Side-chain replacements in a nanobody against a Methylococcales anti-sigma factor antagonist

The surface covered by the nanobody was a largely helical patch on an anti-sigma factor antagonist from Methylococcales, where nonpolar side chains lay beside positively charged arginines. All structures and changes in binding reported here came from computational modelling of the interface, and none was measured.

Target sequence, possibly one domain of the protein: MGNAYESKRKQKETKMKFDERQEQKTIVIRPLEKRLDSYVAEELKVHMKNIVRNGHLHIVLDLSDVEFVDSSGLGAIIATLTALRPQGRLMVCGVSDNVLALFRLTRMDRLIPVMGDTDEALRAMSSE

Starting nanobody: EVQLVESGGGLVQAGGSLRLSCVASGITSERLEQAWYRQPPGNERDWVATIIRSFTFYADSVKGRFTVSRDNAKNTLYLQMNSLEPEDTATYYCWDHEYDIWGQGTLVTVSS

Predicted complex (target, then binder):
């Protein structure tokens, strides 16, 4: 058994995990993290910027697993929005009551549509 | 009538500084998202900087040299440009997301 190979795999396992799927022109990204905070915010930002750099202009961020977002996590989501300007669109879905309250308090729901689930978000993306 | 009016452009030597202003008139509410773009002669409009609430974002080419800020009481967006280089020569535009409007632009010329 290769301990060196398993050590490299464990080092890779400290990175954020995502479920991703392409639906027509839209990519759905689901972070598999309960918290979007200062521990993961930079990695989230880099991941999302790479998605935009790869040519994805319509992004649904599925926050169904996320229970908490602080200012660092919100900053990473906003960075995604700015990377998509002016042509791209960002929507979020699956937000908990606490995360929804954060979006409302900060007025980010005026900039980033908040949908109930991925199906609703995908329908909104296709209708433009 | 809602308008954005840029000012502060001009001719400056390389290494110099300028501060651009963008006054939003006909708007009484606090702005949420605003940005600066620039269009070099004969080229497409490029993103420069964005401010959303207290968050600021910059294009790599201007990071560390330019600072976007806002005075909500004056409904004015600023761009402080330091260490200017000839490649910063462009017409600079401000943009307001909510109204999806642009100013008329202010020309910045950086001479060597």
């Amino acid at each position: 058994m290769g301990n060196a190979y398993e050590s490299k795999r464990k080092q890779k396992e400290t990175k954020m995990k995502f479920d991703e799927r392409q639906e027509q022109k839209t990519i759905v990204i689901r972070p598999l993290e309960k918290r979007l905070d200062s521990y993961v915010a930079e990695e989230l930002k880099v991941h999302m910027k790479n998605i935009v750099r790869n040519g994805h202009l319509h992004i649904v961020l599925d926050l169904s697993d996320v229970e908490f977002v602080d200012s660092s996590g919100l900053g990473a989501i906003i960075a995604t929005l700015t990377a998509l300007r002016p042509q791209g669109r960002l929507m979020v879905c699956g937000v908990s009551d606490n995360v929804l309250a954060l979006f409302r308090l900060t007025r980010m729901d005026r900039l980033i549509p908040v949908m109930g689930d991925t199906d609703e978000a995908l329908r909104a993306m296709s209708s433009e | 009538e809602v308008q954005l009016v840029e000012s502060g452009g001009g001719l400056v030597q390389a290494g110099g500084s300028l501060r651009l202003s963008c006054v939003a008139s006909g708007i009484t509410s606090e702005r949420l998202e605003q940005a600066w773009y620039r269009q070099p002669p004969g080229n497409e409009r490029d993103w420069v900087a964005t401010i959303i609430r207290s968050f600021t974002f910059y294009a790599d080419s201007v990071k560390g040299r330019f600072t976007v800020s806002r005075d909500n009481a004056k409904n004015t967006l600023y761009l402080q440009m330091n260490s200017l280089e000839p490649e910063d020569t462009a017409t600079y535009y401000c943009w307001d997301h909510e109204y999806d409007i642009w100013g008329q632009g202010t020309l910045v010329t950086v001479s060597s």

Residues were numbered sequentially along each chain, without an antibody numbering scheme. At the outset, the nanobody's CDR2 loop lay across the target's helical residues G75, I78, A79 and T82 and reached T106, M108 and L111, while CDR1 and CDR3 met the region around R85, R107 and L111. Each variant carried one replacement in the nanobody and was compared with the incumbent, the best design up to that point.

1. I52F was predicted to weaken binding greatly. In CDR2, I52 had nestled among the target's I78, M108 and L111, whereas the phenylalanine variant could not be placed on the target with confidence. Both side chains are nonpolar, so the likely difficulty was fitting a larger, rigid ring into that space.

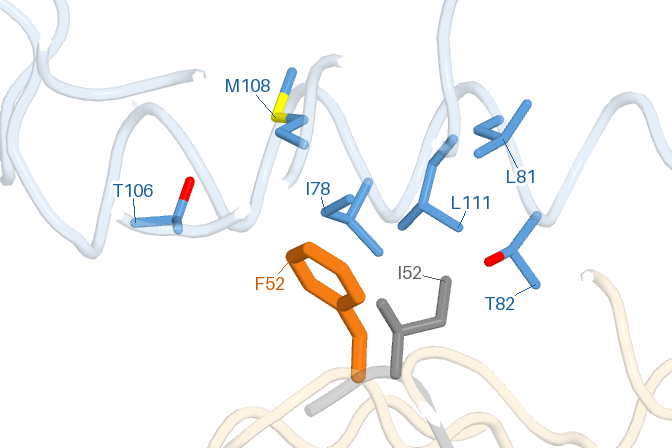
I52F beside target I78, M108 and L111, with the old side chain in gray, the new one in orange and the target's residues in blue. Each close-up shows one of several predicted models, with close polar atoms joined by dashes; the discussion ignores those that don't recur across predictions.

2. The E33V variant was dropped, being predicted to bind far worse. E33, in CDR1, had formed a salt bridge with the target's R85 and rested against L111. Valine is shorter and cannot pair with arginine, which may explain why no reliable complex emerged.

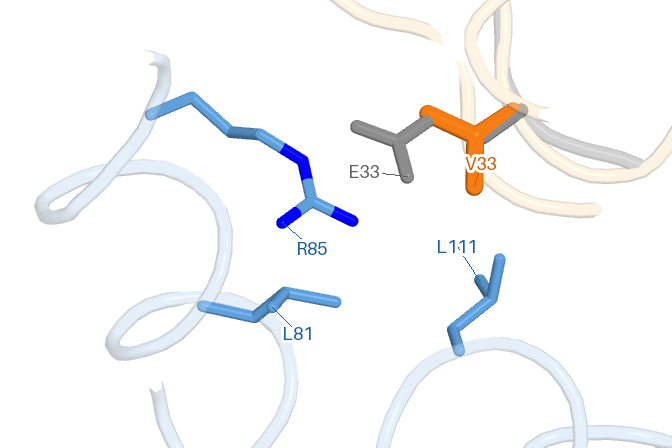
E33V, laid onto the earlier design's pose, with target L81, R85 and L111.

3. For F55N, the result was much poorer predicted binding. The ring of F55 in CDR2 had covered the target's G75 and I78; with asparagine, the binding position became uncertain. Glycine leaves an open spot on a helix that a broad ring can cover, and a small polar amide probably could not do the same.

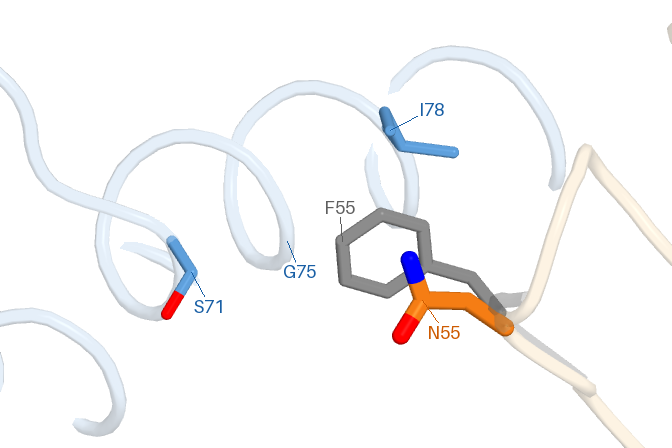
F55N, laid onto the earlier design's pose, with target S71, G75 and I78.

4. L32A sharply weakened predicted binding. L32 had extended from CDR1 to the target's R107, M108 and L111, and the alanine variant had no dependable docked arrangement. A methyl group presumably fell short of the surface that leucine had buried.

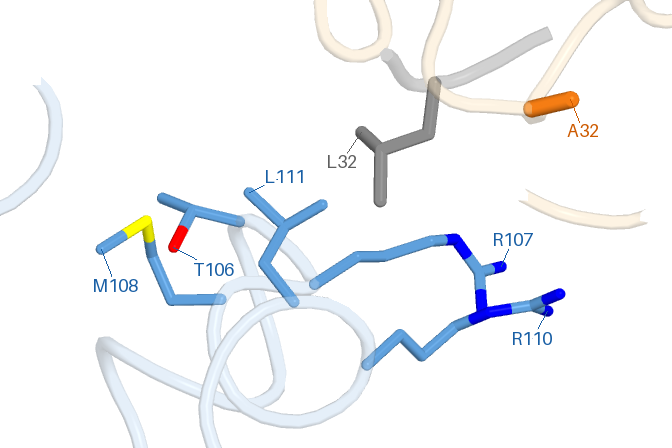
L32A with target R107, M108, R110 and L111.

5. The H97E variant was predicted to bind better and became the incumbent. In CDR3, H97 had hydrogen-bonded to the target's R85 and touched L111. Glutamate kept the L111 contact and formed a salt bridge with R110, which the nanobody's L32 now also reached. A full negative charge plausibly suited this arginine-rich edge better than a mostly neutral histidine.

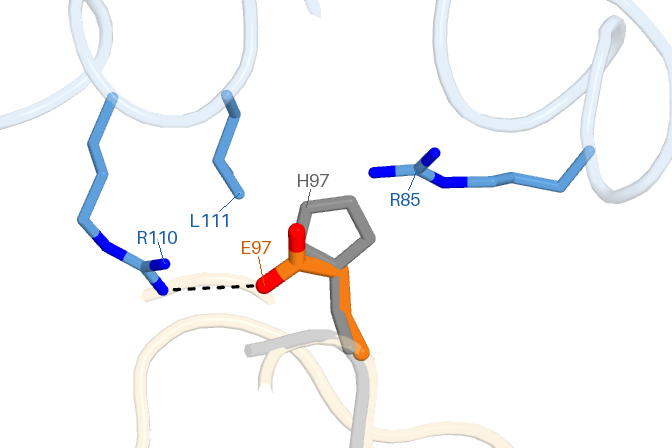
H97E with target R85, R110 and L111.

6. The prediction for F55Q was much poorer binding. In the new incumbent, F55 lay over the target's L74, G75 and I78, but glutamine yielded no trustworthy complex. Its extra length relative to asparagine did not rescue the interface, suggesting that the patch needed nonpolar coverage as well as reach.

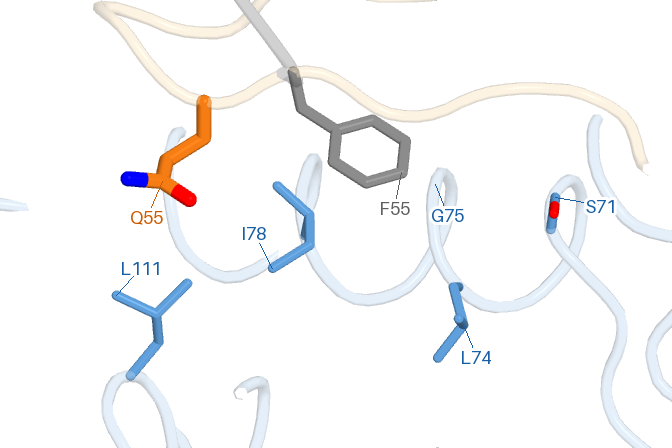
F55Q with target L74, G75 and I78.

7. S54G had essentially no effect on predicted binding, and the incumbent was retained. Neither serine nor glycine at this CDR2 position made a persistent contact with the target, so the hydroxyl appeared dispensable. The nanobody's W95 lost its contact with the target's R85 without evident cost.

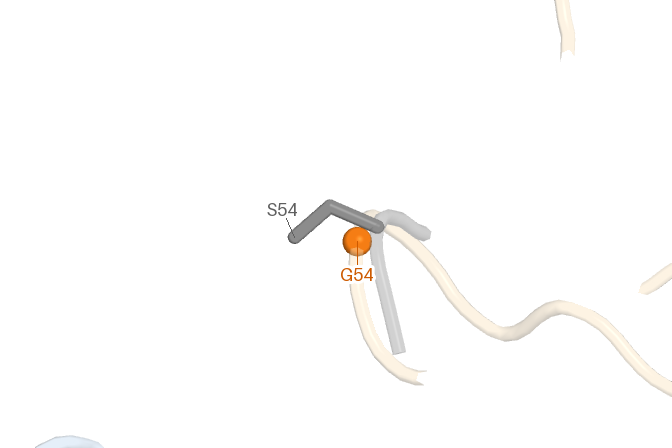
S54G, with no target residue close enough to be drawn.

8. The F55G variant was rejected, with far weaker binding expected. Removing the side chain left nothing to cover the target's L74, G75 and I78, and the model found no convincing placement. Added loop flexibility may have contributed, although the loss of the ring was common to every replacement here.

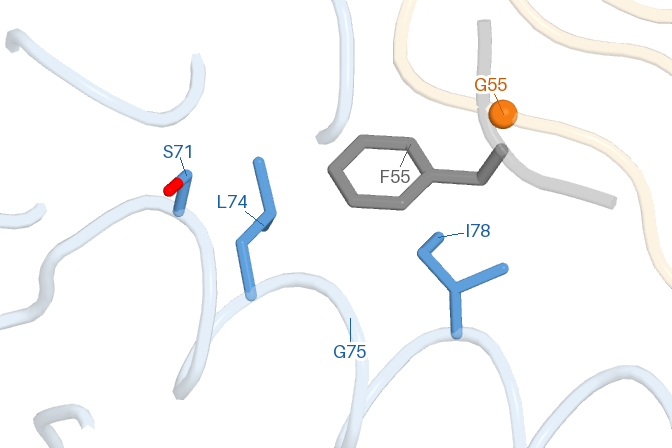
F55G with target L74, G75 and I78.

9. F57L gave improved predicted binding and joined H97E in the incumbent. F57, in CDR2, had touched the target's I78, A79 and T82. Leucine kept I78 and A79, while the framework residue W47 took up T82. Elsewhere, the nanobody's I52 lost contact with I78, and its R53 with M108. The smaller nonpolar side chain may have let the nanobody settle more comfortably against the helix, though the contacts alone did not establish this.

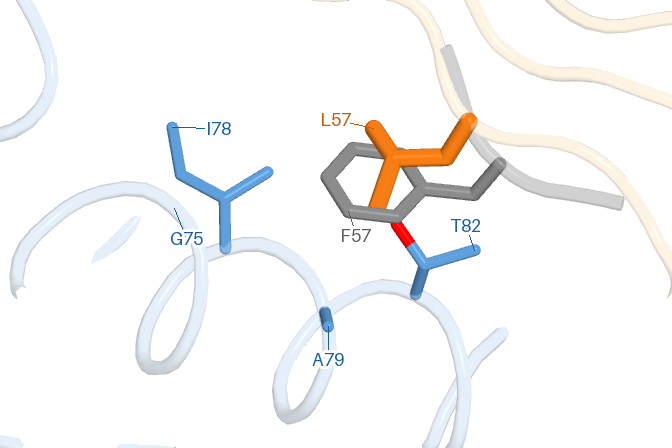
F57L with target I78, A79 and T82.

10. E33Y was predicted to weaken binding severely. The glutamate's salt bridge to the target's R85 and its contact with L111 gave way to a complex too uncertain to interpret. Since bulky, polar tyrosine fared as poorly as small, nonpolar valine, the missing charge was a likely shared cause.

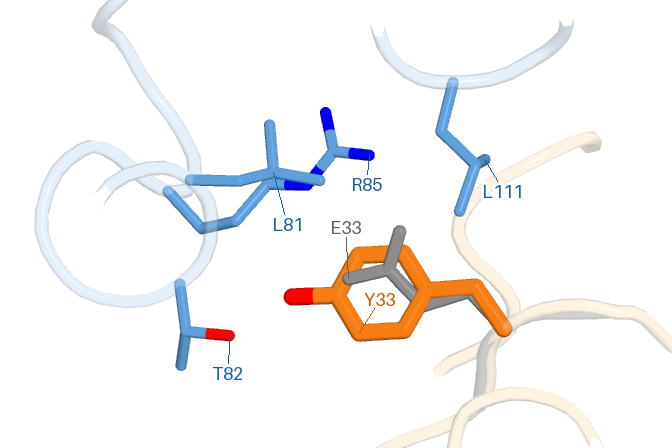
E33Y, laid onto the earlier design's pose, with target L81, R85 and L111.

11. The L32I variant was discarded as a far worse predicted binder. Leucine had touched the target's R107, R110 and L111, and isoleucine kept only the latter two. The nanobody's R53 shifted from T106 to R107, F55 lost L74, and E33 and W95 gained close contact with R85 and P86, respectively. These mixed changes did not readily explain so large a loss, but branching nearer the backbone may have spoiled a fit specific to leucine.

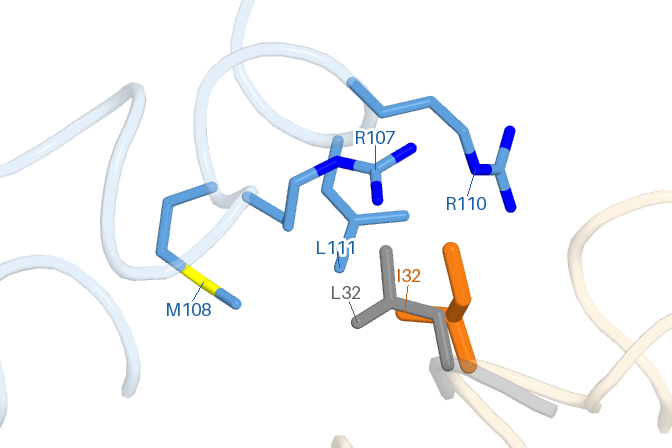
L32I with target R107, R110 and L111.

12. With L32W, the outcome was much poorer predicted binding. Leucine had fitted against the target's R107, R110 and L111, whereas tryptophan left the nanobody without a well-defined position. The indole was probably too large, so extra nonpolar surface was no substitute for shape.

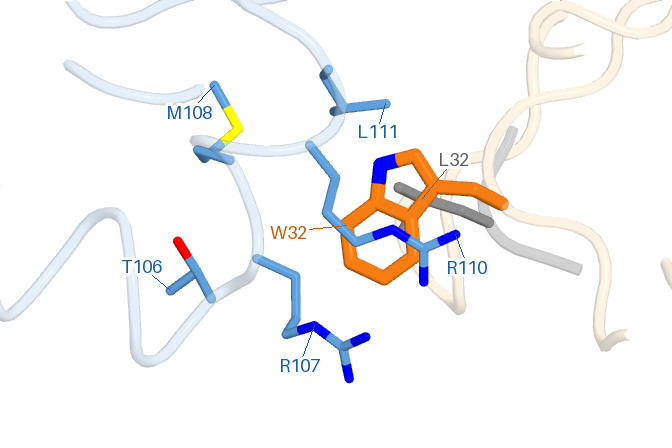
L32W with target R107, M108, R110 and L111.

13. L32D greatly weakened predicted binding. Although the target's R107 and R110 were among leucine's neighbours, aspartate produced no credible complex. Leucine had presumably used the hydrocarbon portions of those arginines, together with L111, and a short charged group would be costly to bury there.

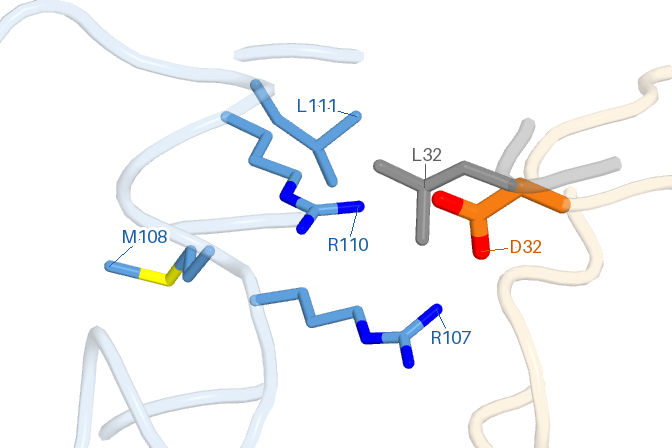
L32D with target R107, R110 and L111.

14. The T50D variant was set aside, being predicted to bind worse. T50, in CDR2, had only grazed the target's T82. Aspartate pressed closer and formed a salt bridge with R85, and the nanobody's R53 regained M108. However, E33 lost its contact with L111, W47 with T82, and W95 with R85. The new charge pair apparently did not repay the disturbance to its neighbours.

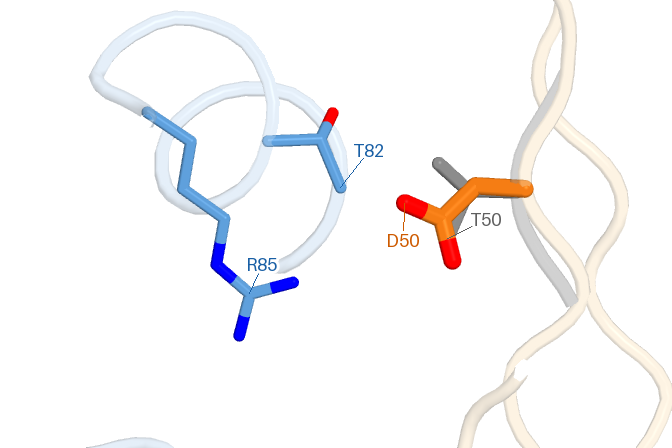
T50D with target T82 and R85.

15. The verdict on F55A was much poorer predicted binding. In this incumbent, F55 rested on the target's L74 and I78, and alanine gave no secure placement. Because alanine is nonpolar and less flexible than glycine, the result pointed to a need for the size of the ring as well as its hydrophobicity.

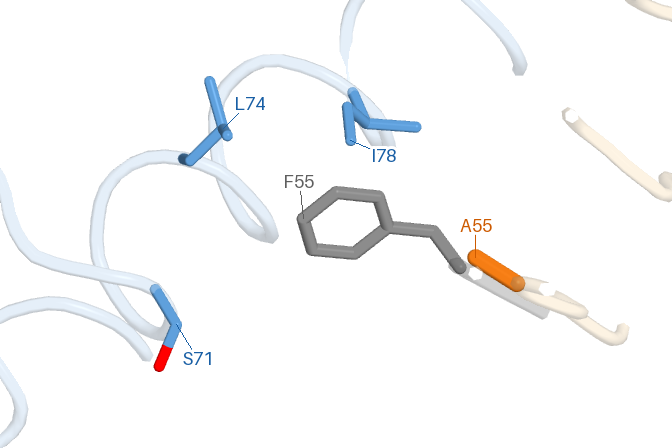
F55A with target S71, L74 and I78.

16. T50G was predicted to weaken binding greatly. Threonine's light touch on the target's T82 disappeared, F55 lost L74 and W95 lost R85, although the nanobody's Y37 gained P86 and L57 gained T82. So marginal a contact could hardly account for the loss. Taken with T50D, the result suggested that threonine, which favors β-strands, helped to shape the nanobody's binding face.

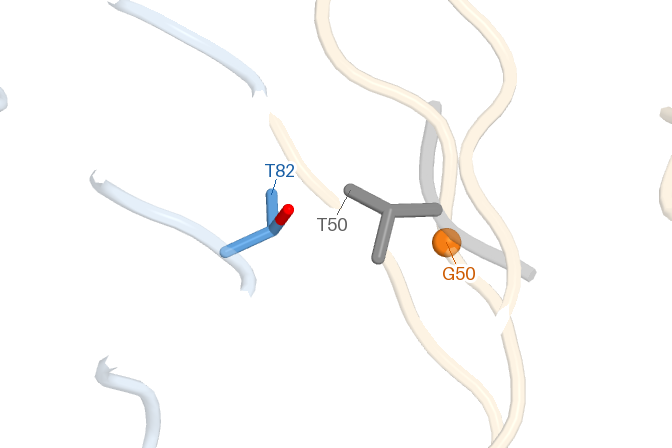
T50G with target T82.

17. The E33A variant was dropped, with far worse binding predicted. Alanine could not reproduce the salt bridge to the target's R85 and offered less reach toward L111, and the complex was again poorly defined. Since alanine was unlikely to clash, the loss of glutamate's interactions best explained the results at this position.

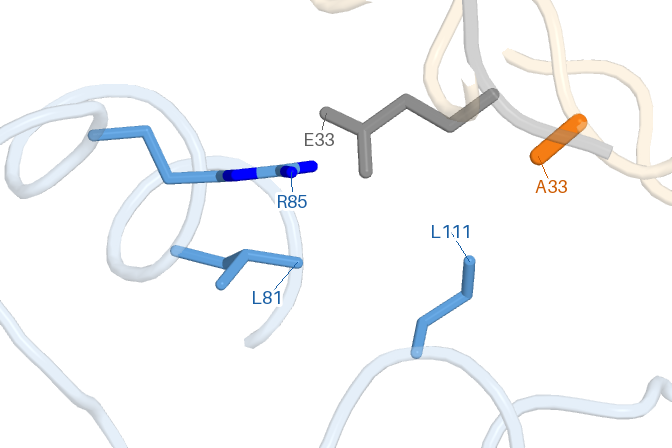
E33A with target L81, R85 and L111.

18. For E30D, predicted binding was about the same, and the incumbent stood. E30, in CDR1, had no stable target contact, and aspartate merely brushed R107, while the nanobody's R53 regained M108. This peripheral position seemed to accept either acid.

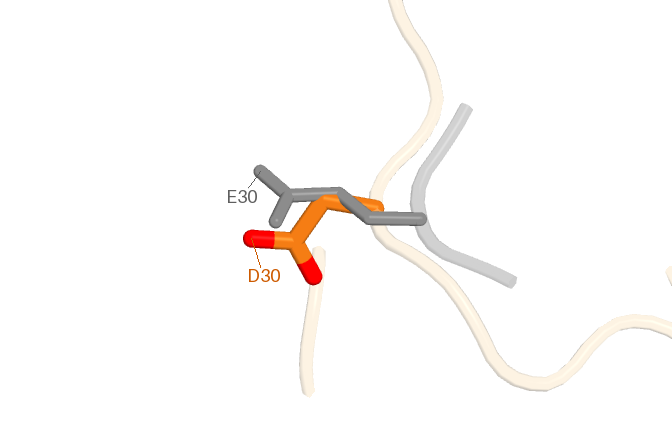
E30D, with no target residue near enough to be drawn.

19. R53L improved predicted binding and was carried forward. In CDR2, R53 had touched only the target's T106 in the incumbent, and in the starting design its positive charge had sat close to R107. Leucine instead lay against R107, M108 and L111. The nanobody's E30 gained a salt bridge with R107, E33 drew closer to R85, and I52 recovered I78. In exchange, L32 lost R107, I52 lost M108, and E97 lost its bridge to R110. Removing a like charge while adding nonpolar contact probably outweighed these losses.

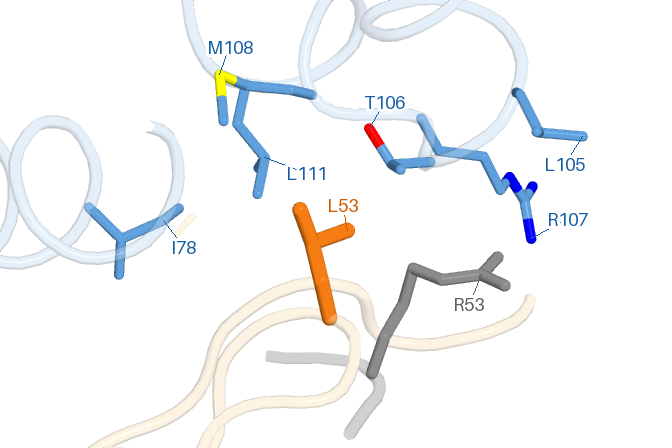
R53L with target T106, R107, M108 and L111.

The best design overall combined H97E, F57L and R53L and was predicted to bind far better than the starting nanobody. In its confidently modelled interface, E97 paired with the target's R85, and the nanobody's Y37, W95 and W102 gathered around P86.

Final nanobody: EVQLVESGGGLVQAGGSLRLSCVASGITSERLEQAWYRQPPGNERDWVATIILSFTLYADSVKGRFTVSRDNAKNTLYLQMNSLEPEDTATYYCWDEEYDIWGQGTLVTVSS

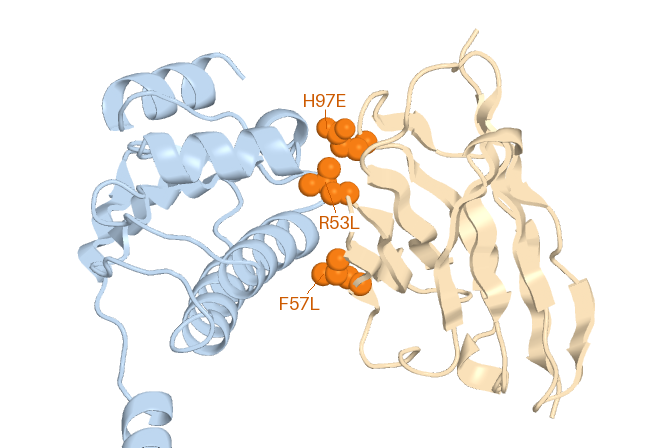
The whole final complex, with the target in pale blue, the nanobody in pale orange and the side chains that differ from the start as orange spheres.

For this target, the predictions favored a closely fitted nonpolar core bordered by acidic residues. On the nanobody, that meant phenylalanine at 55 over the target's G75 and I78, isoleucine at 52 against I78 and L111, and leucines at 32, 53 and 57, which together spanned I78, A79 and the stretch from R107 to L111. At the border, they favored glutamate at 33 for R85 and at 97 within reach of R85 or R110, with E30 able to meet R107. Threonine was preferred at 50 despite little direct contact, while 54 tolerated glycine.

The predictions disfavored small or polar residues at 55, uncharged replacements at 33, an aromatic ring at 52, every tested departure from leucine at 32, and a positive charge at 53 near R107. Nor did nearby arginines justify an acid everywhere: aspartate lowered predicted binding at both 32 and 50, even where it formed a salt bridge.